Interviewer: The target is a type II toxin-antitoxin system MqsA family antitoxin from Oscillospiraceae: MTCYLCNGNYKQSTTTHFVDLKKCMVIVKHVPCWECEQCGEIVYDDAVAERLDAIIKQVAEMMTEIAVVEYTDSKAA

The starting binder is this nanobody, numbered sequentially: ELQLVESGGGLVQAGGSLTVSCAASGFEFSLYYMGWSRQAPGKERELVAYISRTGTTKYEDTVKGRFTISRDNAKNTLYLQMNSLKPEDTAMYYCARLDNAKGDPFYWGQGTQVTVSG

Predicted starting complex, target first:
Amino acid sequence: MTCYLCNGNYKQSTTTHFVDLKKCMVIVKHVPCWECEQCGEIVYDDAVAERLDAIIKQVAEMMTEIAVVEYTDSKAA
Amino acid sequence: ELQLVESGGGLVQAGGSLTVSCAASGFEFSLYYMGWSRQAPGKERELVAYISRTGTTKYEDTVKGRFTISRDNAKNTLYLQMNSLKPEDTAMYYCARLDNAKGDPFYWGQGTQVTVSG
């Protein structure tokens, strides 16, 4: 699979996603991704991006200034 | 609901500058590649600028050096600064959410008209 930016090849990998929502900092570990071998660019499948968005929103509602959480494919009980 | 709303288009003289912007909602803006497409009358829509999640950019040759794409993930806003405008740049400019790893189709806004008079 070819990188949009540099025409390098993507490899399947995981990454730590960091997002600063001004009043809340969220770190999500072991997010599935594609990583370009040439430029290091990280892309998420749309399903992963949607799930990551849901995780970030859930954590942000907890009124925590900093959170470090694990990526999960589904909402855990 | 996913929405992309472009603004800032207008009439500008050749050689002039204009900035268009796009407000995104209904999805987490910071997780996606974004881009600007344009469509001139009678022509196919063409993607002219890309920006990655982290701000890495790529441009079509016809706009390279004149256009600058940027994003503000805190404001869910995409920008296109257009300098040294030519009559050939006249088109409807569309904000686009790009396919992440070829998983889904492109999504487009309604567009903002840019007209460059010579």

Designer: All structures and outcomes here are computed predictions, so laboratory measurements could differ.

Interviewer: How does the first candidate fare, with L31Y+K102R in CDR1 and CDR3?

Designer: It ranks worse than the start, which remains our template. Leucine becomes a larger aromatic and lysine another positive residue, but neither design is placed reliably on the target, so contacts cannot explain the drop.

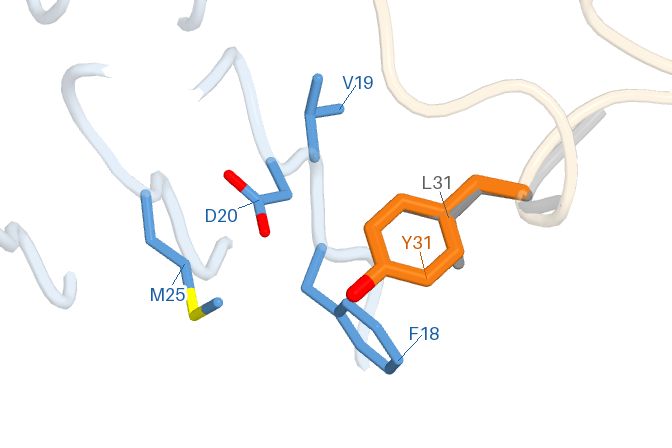
L31Y near target F18, V19, D20 and M25, with the old binder laid onto the new pose (old side chain gray, new one orange, target residues blue). Throughout, dashed lines are the polar contacts of just the one model drawn; the text follows the consensus of the predictions, so the two can differ.

Interviewer: What about reversing a charge in CDR1 with E28K?

Designer: The ranking is about the same, and the edit is left out. The binding position is uncertain with either charge, so this says little about what the site prefers.

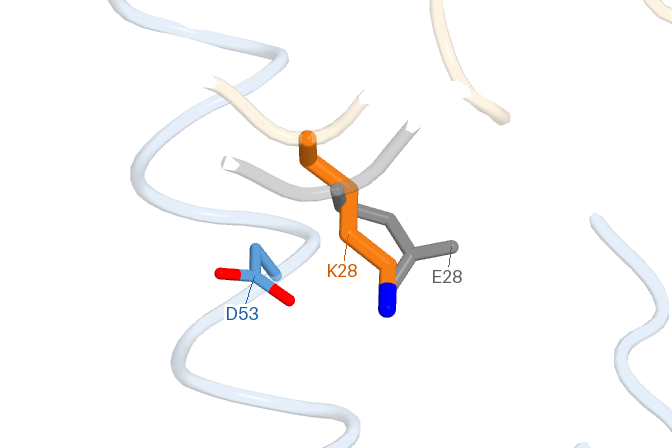
E28K beside target D53.

Interviewer: And N100G, in CDR3?

Designer: That ranks better and becomes the template. The binder now has a well-defined pose, in which its G100 forms a backbone-to-backbone hydrogen bond with target Y44. Glycine allows bends that other residues resist, which may let the loop bring its main chain up to the target.

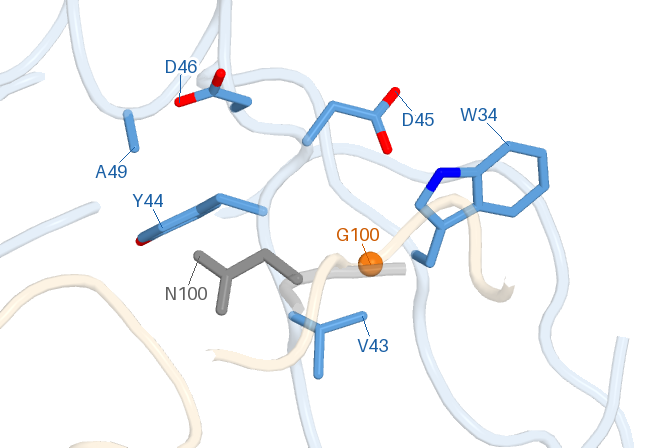
N100G among target W34, V43, Y44, D45 and D46.

Interviewer: What does L31H+Y32F do in CDR1?

Designer: It is expected to reduce affinity sharply, and the pose becomes uncertain. In the template, binder L31 rests against the target's helical A49, L52 and D53, while binder Y32 touches target A49 and hydrogen-bonds to D46. Histidine is more polar than leucine, and phenylalanine lacks tyrosine's hydroxyl. Either change, or both, could be responsible.

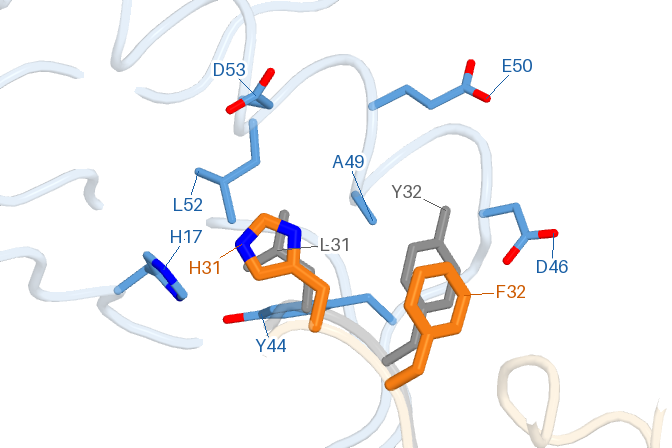
L31H+Y32F against target D46, A49, L52 and D53.

Interviewer: How about T56R+F106P, in CDR2 and CDR3?

Designer: This candidate ranks far better, and both edits join the template. Binder T56 touches only target L5, whereas arginine also reaches C39 and E41, bringing positive charge toward an acid. Binder F106 has no lasting contact, and proline just grazes target D46, though it might stiffen the loop. The binder's G100 backbone also gains a hydrogen bond to target Y4. Because the edits arrive together, the credit cannot be divided.

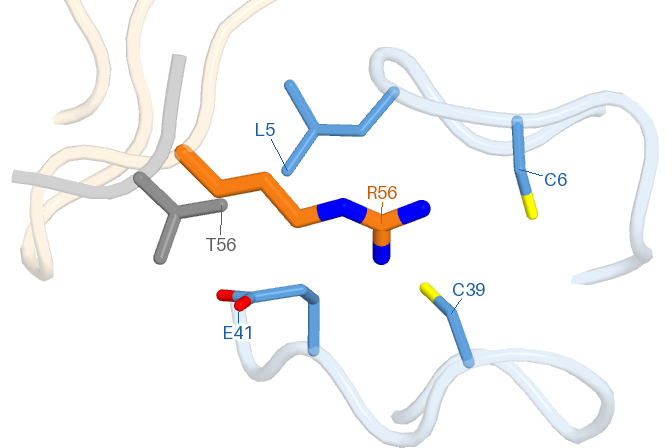
T56R with target L5, C6, C39 and E41.

Interviewer: Back in CDR1, what comes of Y32D?

Designer: It ranks far worse, with no dependable pose. The binder's tyrosine lies against target D46 and A49. Aspartate removes that ring and would put a negative charge beside D46, so lost packing and repulsion are both plausible causes.

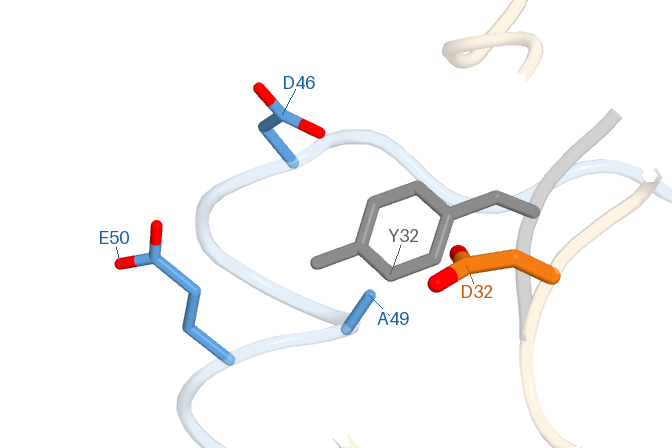
Y32D near target D46, A49 and E50.

Interviewer: And K58M+R97Y, across CDR2 and CDR3?

Designer: Predicted affinity falls steeply, and the binder's placement becomes unclear. In the template, binder K58 leans on target L5, and binder R97 makes a salt bridge with target D46. Tyrosine cannot supply that charge pairing, but this candidate alone cannot separate the two edits.

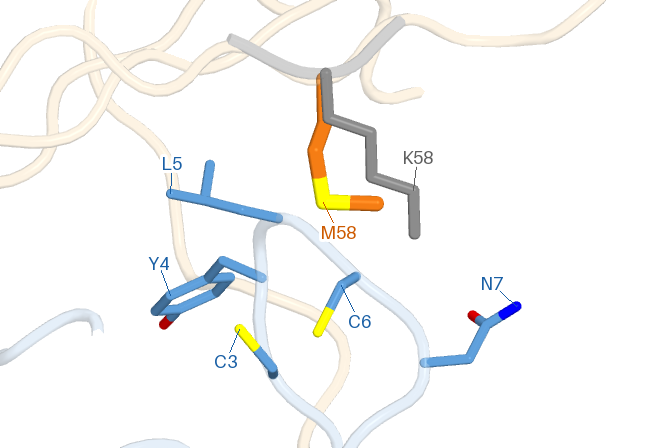
K58M near target Y4, L5 and C6, with the variant laid onto the earlier design's pose.

Interviewer: What happens with an aromatic in CDR2, R56Y?

Designer: It ranks worse. Tyrosine keeps the contact with target E41 but loses L5 and C39, and it offers no positive charge. Hydrogen bonds appear from binder Y32 to target D46 and from the binder's D99 backbone to target Y4, apparently without making up the difference.

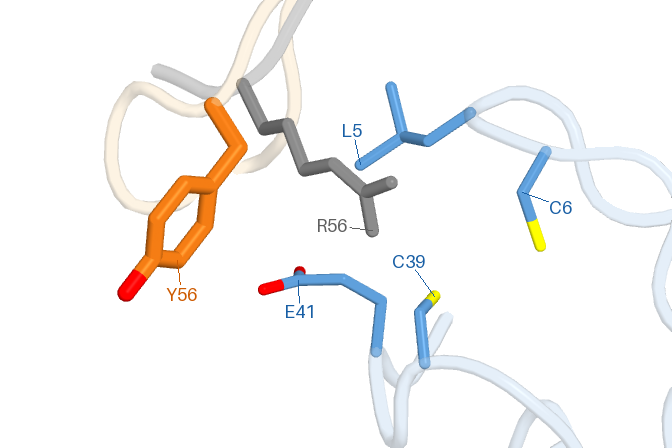
R56Y beside target L5, C39 and E41.

Interviewer: And an acid at the same position, R56D?

Designer: This too is expected to reduce affinity, so arginine stays. Aspartate still touches target L5 but sets its negative charge near target E41, although binder Y33 gains some packing there. Both replacements suggest that arginine's combination of reach and charge suits this spot.

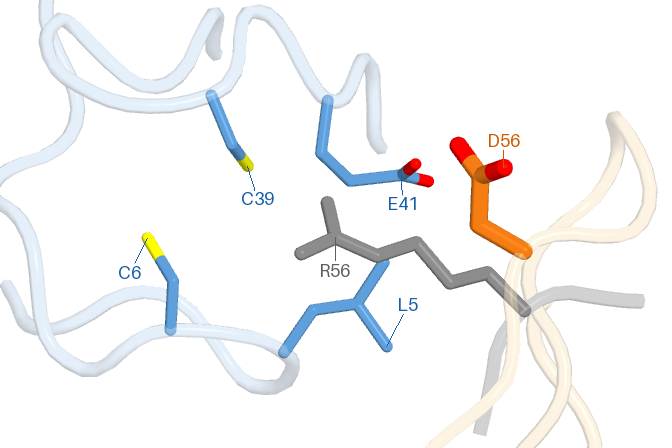
R56D beside target L5, C39 and E41.

Interviewer: Where does the CDR1 pair E28T+Y33A land?

Designer: It ranks worse than the template. Threonine replaces an acid near target D53 with a hydrogen bond, which looks helpful. But binder Y33 covers target Y4, L5, I42 and V43 and hydrogen-bonds to E41 and the I42 backbone, and alanine keeps none of this. Binder Y50 picks up contacts with target L5 and E41, while CDR3 loses hydrogen bonds to target Y4 and D46. The missing ring is a plausible cause, though neither edit is tested alone.

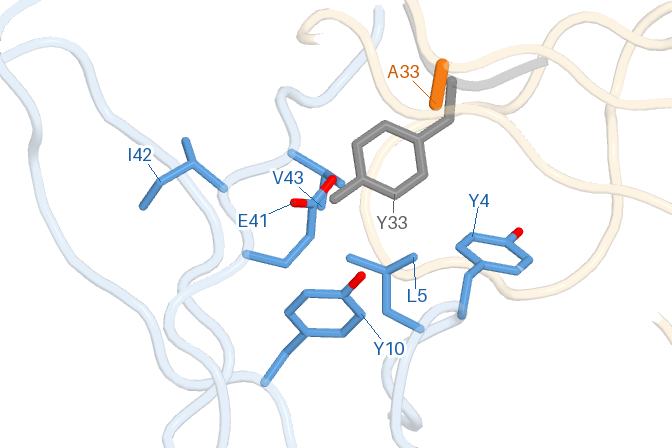
Y33A among target Y4, L5, E41, I42 and V43.

Interviewer: What about S52R in CDR2?

Designer: A large loss of affinity is predicted. The binder's small serine only brushes target L5 and E41, and with arginine no clear pose emerges. There may be too little room for a long side chain, even with an acid nearby.

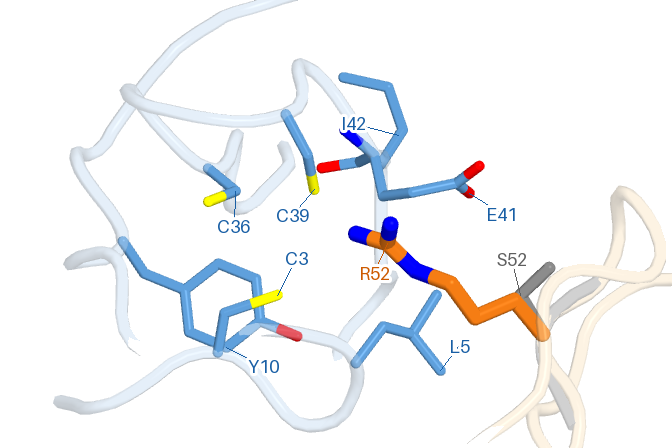
S52R near target L5, C39, E41 and I42, with the variant laid onto the earlier design's pose.

Interviewer: How does K58M do by itself?

Designer: It ranks about level, and the template keeps lysine. Methionine lies against target L5 as lysine does, so the charge seems dispensable. This also points to R97Y, which removes the salt bridge to target D46, as the likely source of harm in the earlier pair.

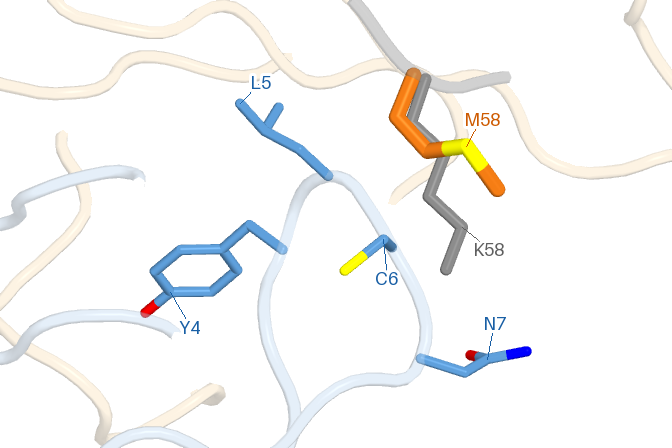
K58M with target Y4, L5, C6 and N7.

Interviewer: In CDR3, what is the effect of D99N?

Designer: Expected affinity is essentially unchanged, so it is not carried forward. Binder D99 sits close to the like charges of target D45 and D46, but also hydrogen-bonds to the D46 backbone. Asparagine removes the charge, still touches D46, and trades that bond for one from its own backbone to target Y4. Binder K102 gains contact with target W34 and D45. The gains and losses may cancel.

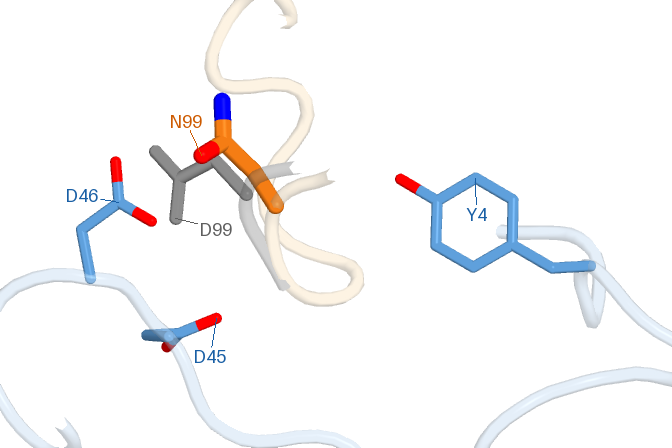
D99N near target Y4, D45 and D46.

Interviewer: And E28Y, in CDR1?

Designer: That candidate ranks far worse. Both side chains touch target D53, and tyrosine removes the apparent repulsion between two acids, so the contacts do not account for this result.

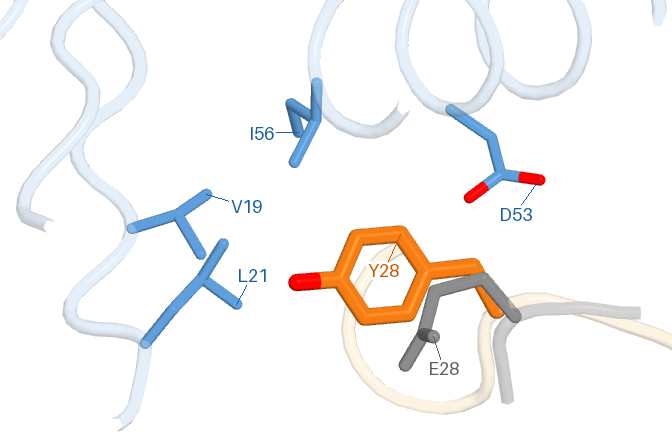
E28Y among target V19, L21, D53 and I56.

Interviewer: What follows from R53A in CDR2?

Designer: It is expected to reduce affinity. Binder R53 hydrogen-bonds to the backbone of target I42 and lies along Y44, and alanine holds neither. Elsewhere, binder R56 loses target L5, binder Y32 gains a hydrogen bond to target D46, and the bond to target Y4 shifts from binder G100 to D99. The long side chain probably helps secure CDR2.

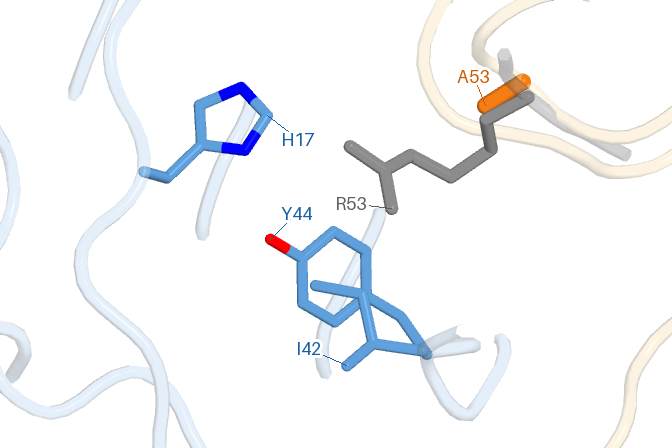
R53A with target H17, I42 and Y44.

Interviewer: What about lengthening the CDR3 acid with D99E?

Designer: It ranks worse. Glutamate still touches target D46 and loses the hydrogen bond to its backbone, but the close approach of like charges disappears. Its own backbone bonds to target Y4, and binder Y32 bonds to target D46. These contacts do not readily explain the drop, though the longer acid may be harder to accommodate.

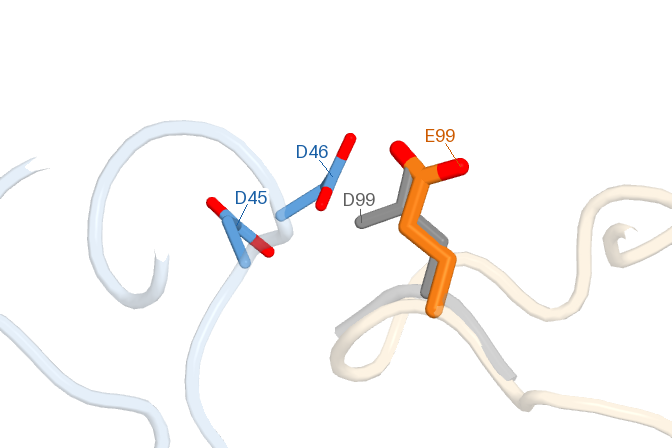
D99E beside target D45 and D46.

Interviewer: How does K58L compare, in CDR2?

Designer: It ranks far worse, although leucine still meets target L5. The bond to target Y4 moves from binder G100 to D99, which sits farther from target D45, and binder Y32 bonds to target D46. None of that clearly explains so large a fall. Since methionine is tolerated, leucine's branched shape is a likelier problem than the lost charge.

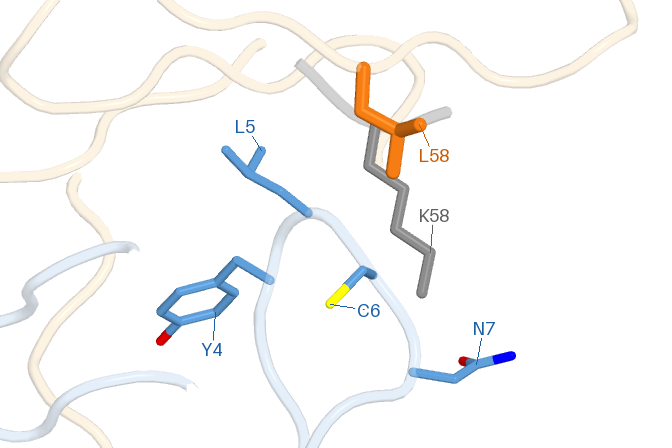
K58L with target Y4, L5, C6 and N7.

Interviewer: And D99G, in CDR3?

Designer: It is expected to enhance affinity greatly, and it becomes the template. The acid beside target D45 and D46 is gone, along with its contacts to D46, and the glycine backbone hydrogen-bonds to target Y4. Binder A101 and K102 gain backbone hydrogen bonds to target D45, with K102 also resting against it. In exchange, binder Y33 and G100 lose their bonds to target E41 and Y4 respectively, and binder R56 leaves target L5. Asparagine also removes the charge yet brings no gain, so glycine's small size or flexibility probably lets the loop settle closer.

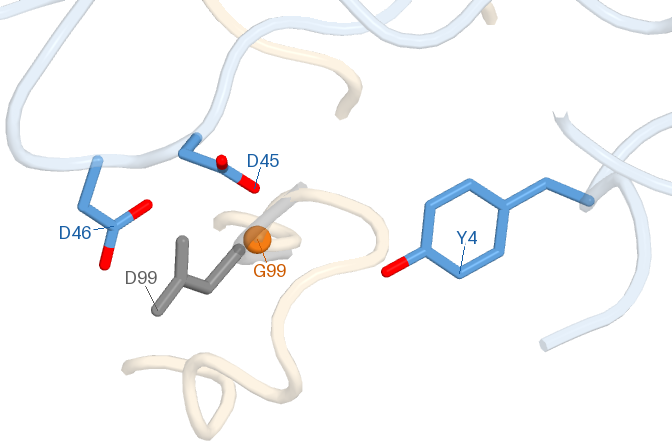
D99G near target Y4, D45 and D46.

Interviewer: What does Y107W do in the same loop?

Designer: The ranking hardly moves, so tyrosine stays. It only skims target D46, and tryptophan makes no persistent contact, as might be expected at the edge of the interface.

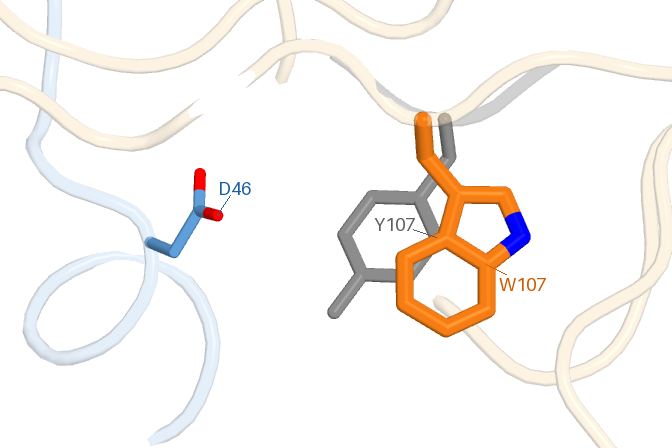
Y107W near target D46.

Interviewer: Which design ranks best overall?

Designer: The one carrying T56R+D99G+N100G+F106P. It ranks far better than the start and has a confidently predicted interface.

Its sequence is: ELQLVESGGGLVQAGGSLTVSCAASGFEFSLYYMGWSRQAPGKERELVAYISRTGRTKYEDTVKGRFTISRDNAKNTLYLQMNSLKPEDTAMYYCARLGGAKGDPPYWGQGTQVTVSG

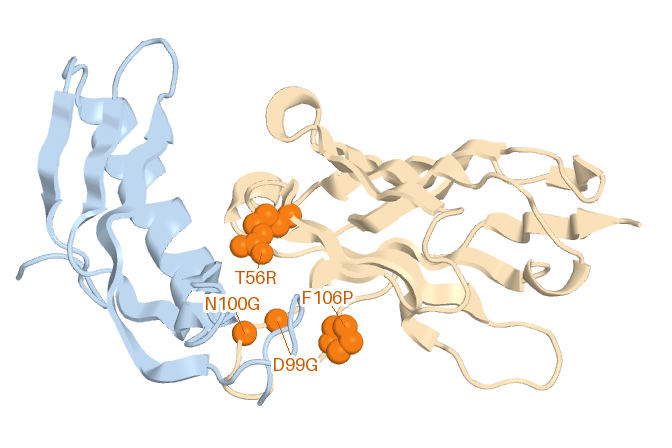
The whole final complex, with the target pale blue, the binder pale orange and the side chains that differ from the start as orange spheres.

Interviewer: So what does this target want from a binder?

Designer: The predictions favor positive side chains placed to meet its acids: binder R97 forms a salt bridge with target D46, and binder R56 with target E41. They also favor glycines at binder positions 99 and 100, in a CDR3 whose backbone bonds to target Y4 and D45 while binder A101 nestles against target M1, Y10 and W34.

For packing, they favor binder L31 and Y32 on the helix around target A49, and binder Y33 across target Y4, L5, I42 and V43. In CDR2, binder position 53 suits a long arginine against target Y44, and position 58 an unbranched lysine or methionine against target L5.

They weigh against acids at binder positions 32, 56 and 99, a bulky arginine at 52, leucine at 58 and, for unclear reasons, tyrosine at 28. Charge matching appears to help only where the side chain also fits.